# Designing a nanobody against an ASCH domain-containing protein

The site on this ASCH domain-containing protein poses a mixed chemical problem. Its largely helical surface sets acidic and basic side chains among nonpolar patches, next to a polar chain end with exposed backbone groups. A binder has to cover the nonpolar parts while giving partners to the polar groups it buries.

Target sequence: MLLNRPTLDGIAAGRITLVFRRWRRPSVRAGGTLLTSIGLLAIEDVEPVAEIGEDEAKAAGYGSQERLLAELAERQGQLYRVRLRLSGPDPRIALGATAELEKLDLAVLSRRLKRLDSTKPWTIETLSMIAANPGRRARDLAARLGRERLSFKQHVRKLKKLGLAESLATGYRLSPRGDALLRLMTSSQ

Starting nanobody: QVKLEESGGGSVQAGGSLRLSCAASGHTFGFSIMGWFRQVPGKEREGVARINRIYGSTWYADSVRDRFTISQDNAKNTVYLQMNSLKLEDTAIYYCTLRRLSLRKSAEENYVWGQGTQVTVSS

Predicted structure:
Amino acid sequence: MLLNRPTLDGIAAGRITLVFRRWRRPSVRAGGTLLTSIGLLAIEDVEPVAEIGEDEAKAAGYGSQERLLAELAERQGQLYRVRLRLSGPDPRIALGATAELEKLDLAVLSRRLKRLDSTKPWTIETLSMIAANPGRRARDLAARLGRERLSFKQHVRKLKKLGLAESLATGYRLSPRGDALLRLMTSSQ
Amino acid sequence: QVKLEESGGGSVQAGGSLRLSCAASGHTFGFSIMGWFRQVPGKEREGVARINRIYGSTWYADSVRDRFTISQDNAKNTVYLQMNSLKLEDTAIYYCTLRRLSLRKSAEENYVWGQGTQVTVSS
Repeated sequence: MLLNRPTLDGIAAGRITLVFRRWRRPSVRAGGTLLTSIGLLAIEDVEPVAEIGEDEAKAAGYGSQERLLAELAERQGQLYRVRLRLSGPDPRIALGATAELEKLDLAVLSRRLKRLDSTKPWTIETLSMIAANPGRRARDLAARLGRERLSFKQHVRKLKKLGLAESLATGYRLSPRGDALLRLMTSSQ
Repeated sequence: QVKLEESGGGSVQAGGSLRLSCAASGHTFGFSIMGWFRQVPGKEREGVARINRIYGSTWYADSVRDRFTISQDNAKNTVYLQMNSLKLEDTAIYYCTLRRLSLRKSAEENYVWGQGTQVTVSS
């Protein structure tokens, strides 16, 4: 499955969560992954569908259902809806970013995060939740962590100030720096 | 509350293979690392292999690199350790672990430990 740059940018920003294709056979499967120029995509679902809703067309990066249907009109095959998300950076690129973080920033960043965790540890758990669920709503992430929604948003705001997380149109993602931190902690722990 | 269910241990001749399984159940959110430690009686526990459940990245102790393979089934919250080319020195109690990443290195609250399963390699 090939994705153009505007679609990839939309996926990275959390604006795009669906892709529609006409295929004789799907080129991806549910539970699979797709390595792209923006990182590793998780394929959450691949389903044959007869129709595309207006909300679904917007989730696919189209201004309207009509625009999406027009692009599909000259294609052959069964209509499929693919649900996907950015799962993480390209593992080969992230390794280099991890090495750089290890040399220059870890001690300072660790001290700032430890200060934030002085009452109860929350920083790494929050980063891990965002990493596992890019583009998921704050309400959903907070509920999974057993936190109040506004408190969770305040926590994420602090991580954004440290350059570890970024807001999307819906939900959040880790920055490259935040991903490098988690990957480094994995290799050293 | 989180629980770990281990299986797949036993006895095998040197050069043989075993596959360990560990399934996590309960409230596993916030635990991103799964893997195994092993302990020979009278010695300290040592890490064997681990996998990051988010990124899929793996780590192996040098003594098992290229012989052991860790893999995961995220839908089942399960990890597997395929142990090939087993040696007498691989005899140990193998403990499954589930762990939070943490800035505080030694916090016991970061770990959930399985009961352990015996792996015995004979000549």

All structures and outcomes here come from computation, and none was measured. Residues are numbered sequentially along each chain, not by an antibody scheme.

At the start, the binder's CDR1 lies by target M129 and R144, and CDR2 spans target S128 to A132 and D179 to Q189. CDR3 reaches target L113, K114, I124, E125, M185 and Q189. Every change is in the binder, and each candidate is compared with the baseline, the best design so far.

1. What does S32P do in CDR1, where the serine only grazes target S128? The candidate comes out behind in the prediction and is dropped. No reliable complex is modelled. So little contact is at stake that the likelier cause is proline's restriction of the loop backbone.

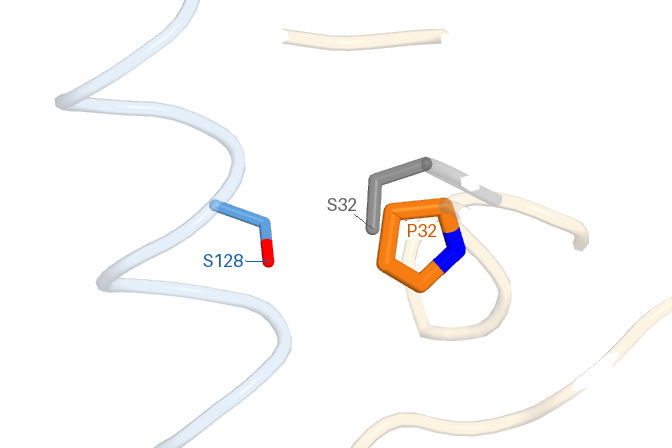
The S32P change beside target S128, with the old side chain gray, the new one orange and target residues blue. In every panel, a dashed line is a polar contact in that particular model; only those that persist from model to model count as bonds in the text.

2. How does R50Y fare in CDR2, where the arginine hydrogen-bonds to the backbone of target T186, S187 and Q189? It is predicted to be severely damaging, and R50 stays. The binder cannot be placed with confidence. A rigid ring with one hydroxyl probably cannot replace a flexible, positive group that serves several backbone carbonyls.

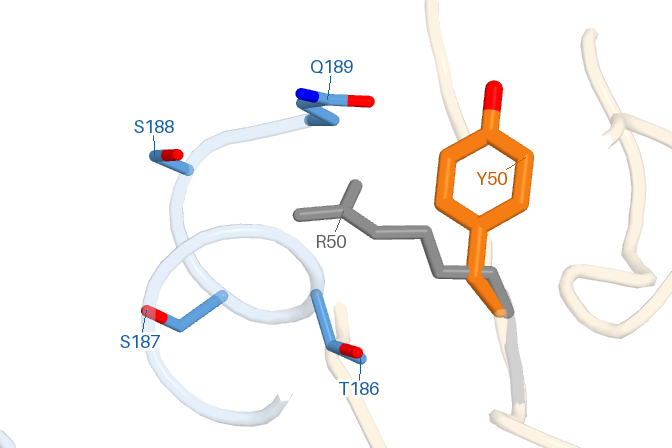
The R50Y change with target T186, S187, S188 and Q189.

3. What follows from S57D, at a CDR2 serine that just brushes target T186? The change is predicted to boost binding and joins the baseline. D57 forms a salt bridge with target R183, so the gain plausibly comes from giving that positive charge a partner.

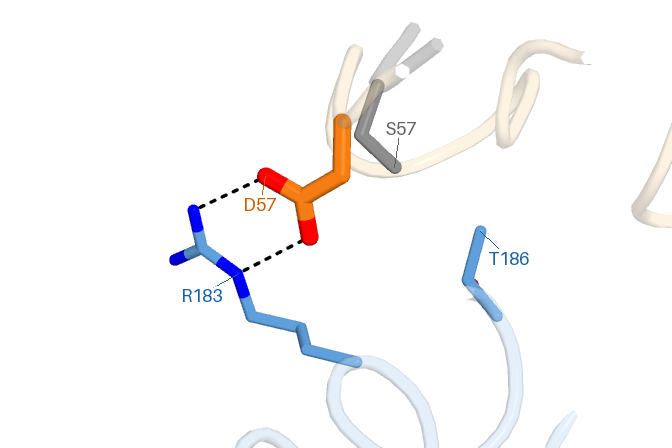
The S57D change with target R183 and T186.

4. How does I54T affect a CDR2 position resting against target A131 and A132? This candidate comes out ahead in the prediction and becomes the baseline. T54 keeps the contact with A131, while binder D57 settles against target R183 and binder R104 meets target P121. A smaller, more polar residue may let the loop seat better over the alanines.

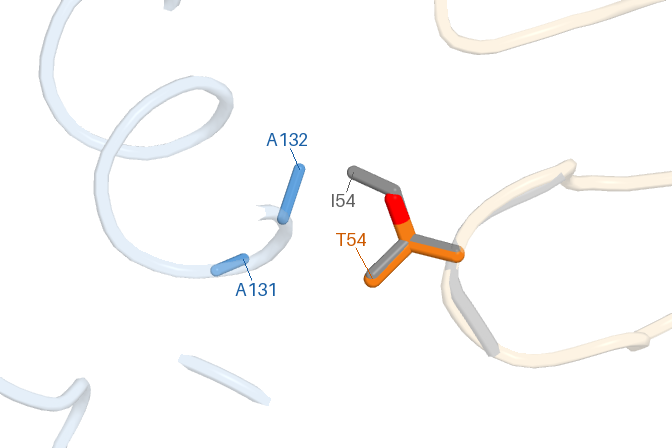
The I54T change with target A131 and A132.

5. What happens with F29Y + G30N + I33L + N110Y? Binder F29 lies against target M129 and R144, and I33 against T186, while G30 and N110 have no lasting contact. The set is predicted to be advantageous, and all of it is carried forward. Y29 keeps R144, N30 hydrogen-bonds to E125, L33 touches both T186 and Q189, and Y110 skims P121. Binder L101 also reaches Q189. The added polar contact and fuller packing may both help, but no single change can take the credit.

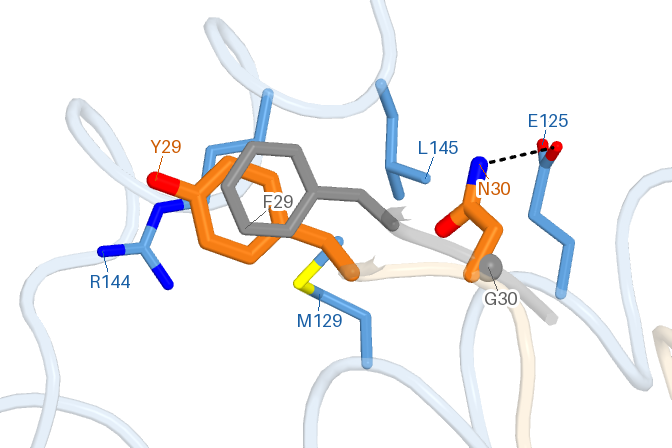
The F29Y and G30N changes with target E125, M129, R144 and L145.

6. What is the effect of S102V in CDR3, where the serine's backbone hydrogen-bonds to target Q189? Predicted binding is greatly diminished, so S102 remains. The binder shifts, and V102 lies against target P121 instead. Some contacts appear elsewhere, but binder L33 leaves T186 and Q189, and R50 loses its bond to T186. Valine has the same backbone groups, so its branched bulk probably disturbs their positioning.

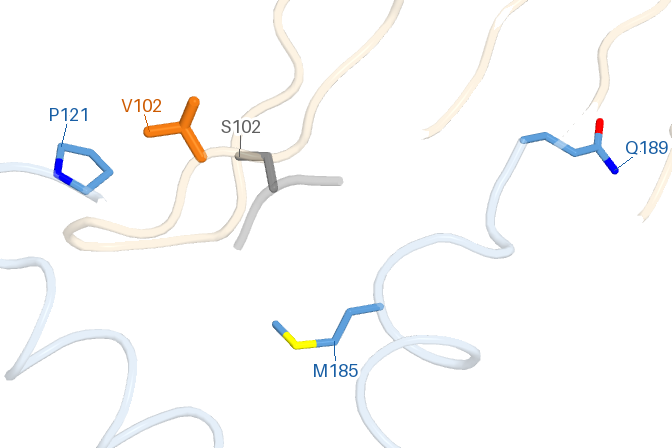
The S102V change with target P121, M185 and Q189.

7. Where does N52T lead, given that this CDR2 asparagine touches and hydrogen-bonds to target T186? It comes out far behind in the prediction and is discarded. No dependable binding position emerges. Threonine can also form hydrogen bonds, but it is shorter and branched, and may not reach where the amide does.

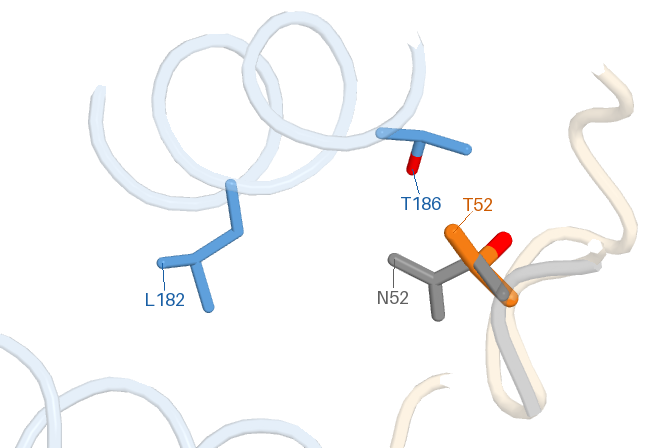
The N52T change with target L182 and T186.

8. What comes of restoring starting residues with Y29F + N30G + T54I + D57S? In the baseline, Y29 touches target R144, N30 bonds to E125, T54 covers A131 and A132, and D57 pairs with R183. The combination is predicted to be very damaging and is not kept. F29 regains M129 and I54 regains S128, but the E125 hydrogen bond and R183 salt bridge disappear. Binder R50 and W59 also lose target S187. The recovered packing apparently cannot offset these losses, although their separate costs are unknown.

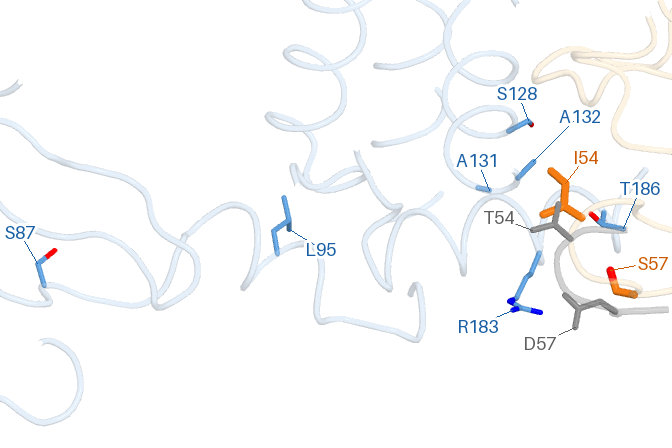
The T54I and D57S changes with target S128, A131, A132, R183 and T186.

9. How does N30V do on its own, replacing the amide that hydrogen-bonds to target E125? It is predicted to diminish binding sharply, and N30 is retained. The modelled complex becomes unreliable. Valine offers the acid no side-chain partner, but glycine offered none either and still gave a defined complex. Branching near the backbone may therefore also distort CDR1.

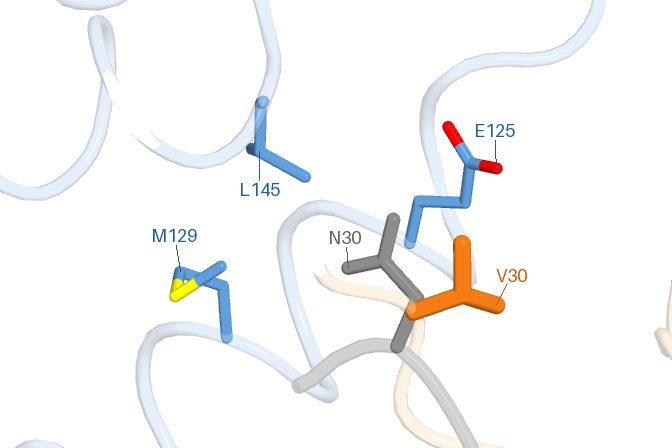
The N30V change with target E125, M129 and L145.

10. What does N30Q + Y55L + L101K + S102R bring? Binder N30 bonds to target E125, and S102 to Q189. Y55 bonds to D179 and lies among P89, A131, L182 and R183, while L101 touches L182, M185 and Q189. The candidate falls far behind in the prediction, leaving the baseline unchanged. No trustworthy arrangement is found. Removing the tyrosine's ring and hydroxyl or putting charges into CDR3 could each be responsible.

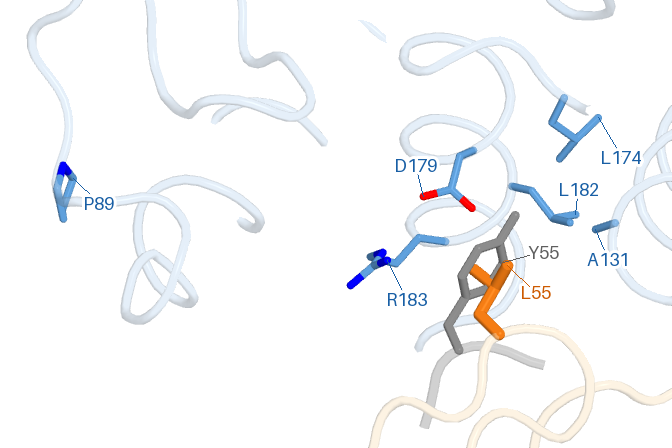
The Y55L change with target P89, A131, L174, D179, L182 and R183.

11. What does R50K make of the arginine's hydrogen bonds to the backbone of target T186, S187 and Q189? It is predicted to be tolerated, with no clear gain, so R50 stays. K50 still bonds to T186 and Q189, though the S187 bond goes and binder D57 and W59 lose some packing. Set beside the tyrosine result, this suggests that a long, positive hydrogen-bond donor is what counts.

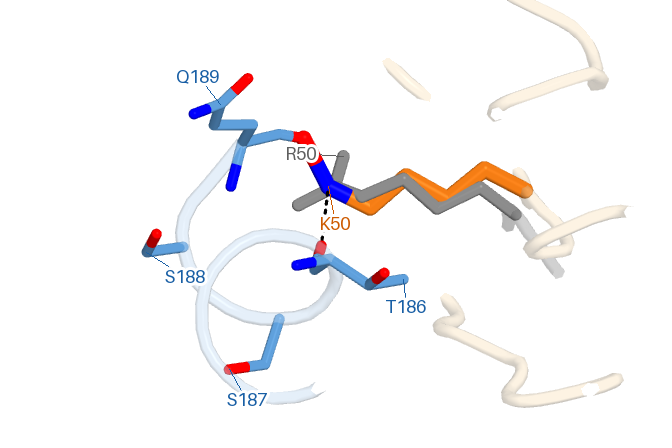
The R50K change with target T186, S187, S188 and Q189.

12. How does N30T + R50F + D57E + R104T turn out? Binder N30 bonds to target E125, R50 holds the backbone at the chain end, D57 pairs with R183, and R104 has no persistent contact. The prediction is of severe damage, and the set is dropped. The binder's placement is uncertain. Phenylalanine at 50 is a suspect, since tyrosine alone fared similarly, but the other changes, including the longer acid at 57, cannot be judged separately.

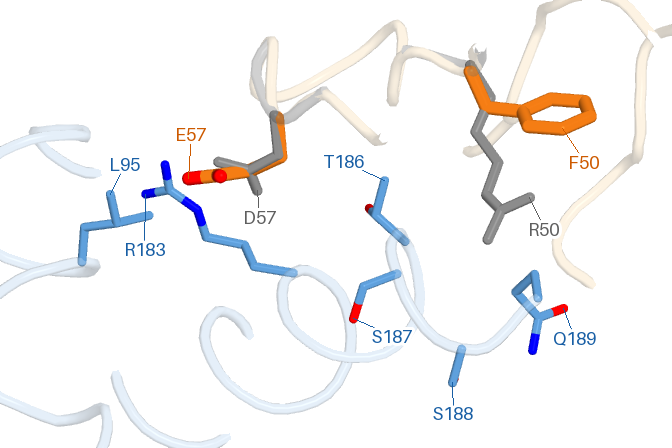
The D57E and R50F changes with target R183, T186, S187, S188 and Q189.

13. What results from Y29T, which replaces the ring lying against target R144? The candidate comes out about level in the prediction, and the baseline keeps Y29. T29 makes only glancing contact with M129 and R144, and binder N30 loses its hydrogen bond to E125. Neither the ring nor that bond seems indispensable, which supports a role for loop shape in the N30V result.

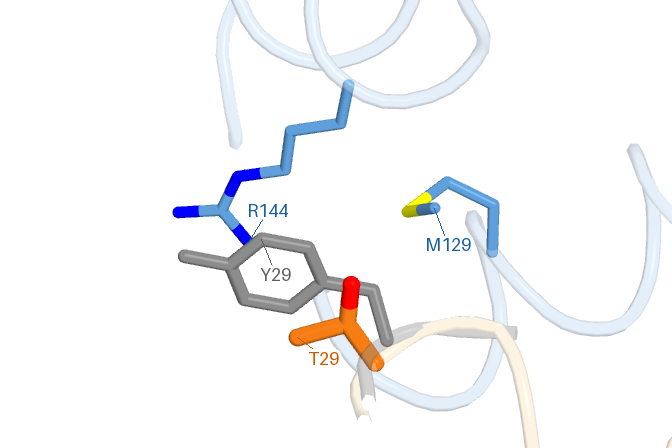
The Y29T change with target M129 and R144.

14. What does L101K do alone, where the leucine nestles against target L182, M185 and Q189? It is predicted to diminish binding greatly, so L101 is kept. The binder moves, with K101 touching T186 and hydrogen-bonding to the S187 backbone. Binder L33 trades T186 and Q189 for S188, and N30 loses its bond to E125. The charge probably avoids the nonpolar patch and pulls the interface out of register.

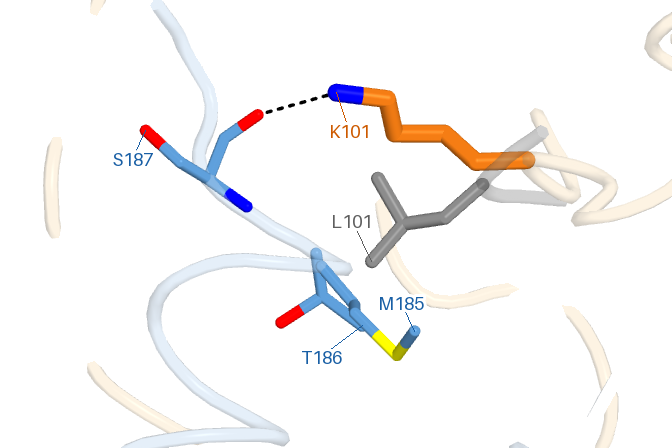
The L101K change with target M185, T186 and S187.

15. How does Y29F + Y55K + R99A + R104F compare? Binder Y29 touches target R144, Y55 bonds to D179 amid broad packing, R99 bonds to Q189, and R104 has no stable partner. This set comes out far behind in the prediction and is set aside. No convincing complex is obtained. Earlier designs accommodated F29, so suspicion falls more on the lost contacts of Y55 and R99, though neither is isolated.

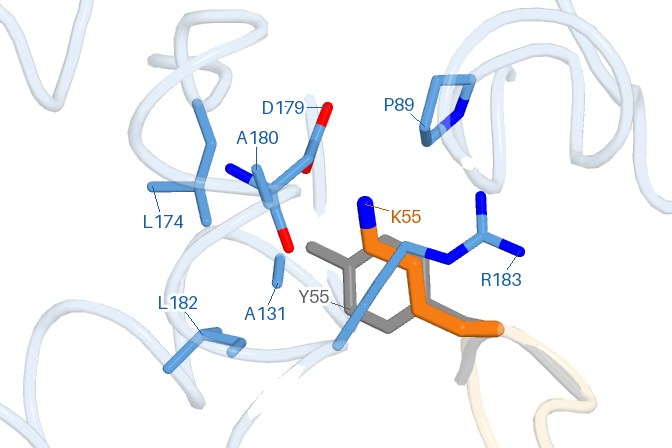
The Y55K change with target P89, A131, D179, L182 and R183.

16. What is the result of D57M, where the aspartate touches target T186 and forms a salt bridge with R183? It is predicted to be highly damaging, and D57 remains. The model gives no secure placement. Lost charge pairing is probably only part of the cause, since serine allowed a defined complex. Methionine's longer, nonpolar chain may also fit poorly here.

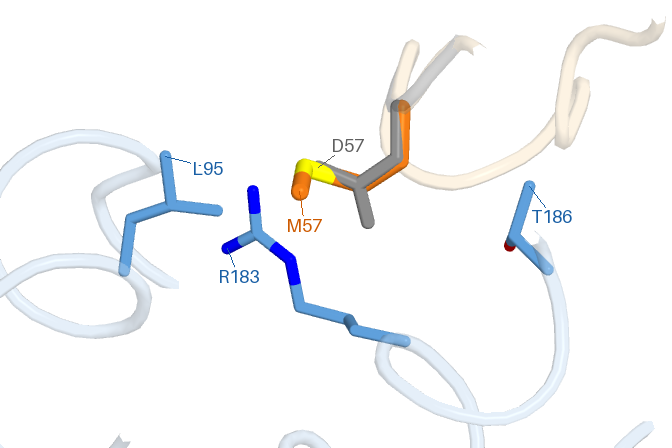
The D57M change with target R183 and T186.

The best design overall is candidate 5, which carries F29Y + G30N + I33L + I54T + S57D + N110Y. It comes out far ahead of the start in the prediction, with a confidently modelled interface.

Final nanobody: QVKLEESGGGSVQAGGSLRLSCAASGHTYNFSLMGWFRQVPGKEREGVARINRTYGDTWYADSVRDRFTISQDNAKNTVYLQMNSLKLEDTAIYYCTLRRLSLRKSAEEYYVWGQGTQVTVSS

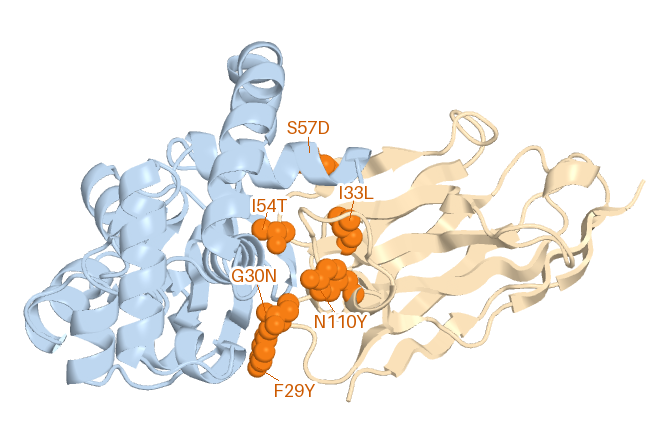
The whole final complex, with the target pale blue, the binder pale orange and side chains that differ from the start as orange spheres.

The predictions favor a binder that grips the target's chain end, from L182 to Q189. They call for a long, positive donor at binder 50 (arginine or lysine), asparagine at 52 for target T186, a small serine at 102 by Q189, and nonpolar leucine at 101 against L182 and M185. Aspartate at 57 is favored opposite R183, and threonine over isoleucine at 54 by the alanines.

Binder Y55, R99 and L103 also carry modelled contacts, with target D179, Q189 and the L113 patch respectively, but none is varied alone. Asparagine suits position 30, while position 29 appears more permissive. The predictions argue against proline at 32, a ring at 50, methionine at 57, lysine at 101, and the branched residues tried at 30, 52 and 102.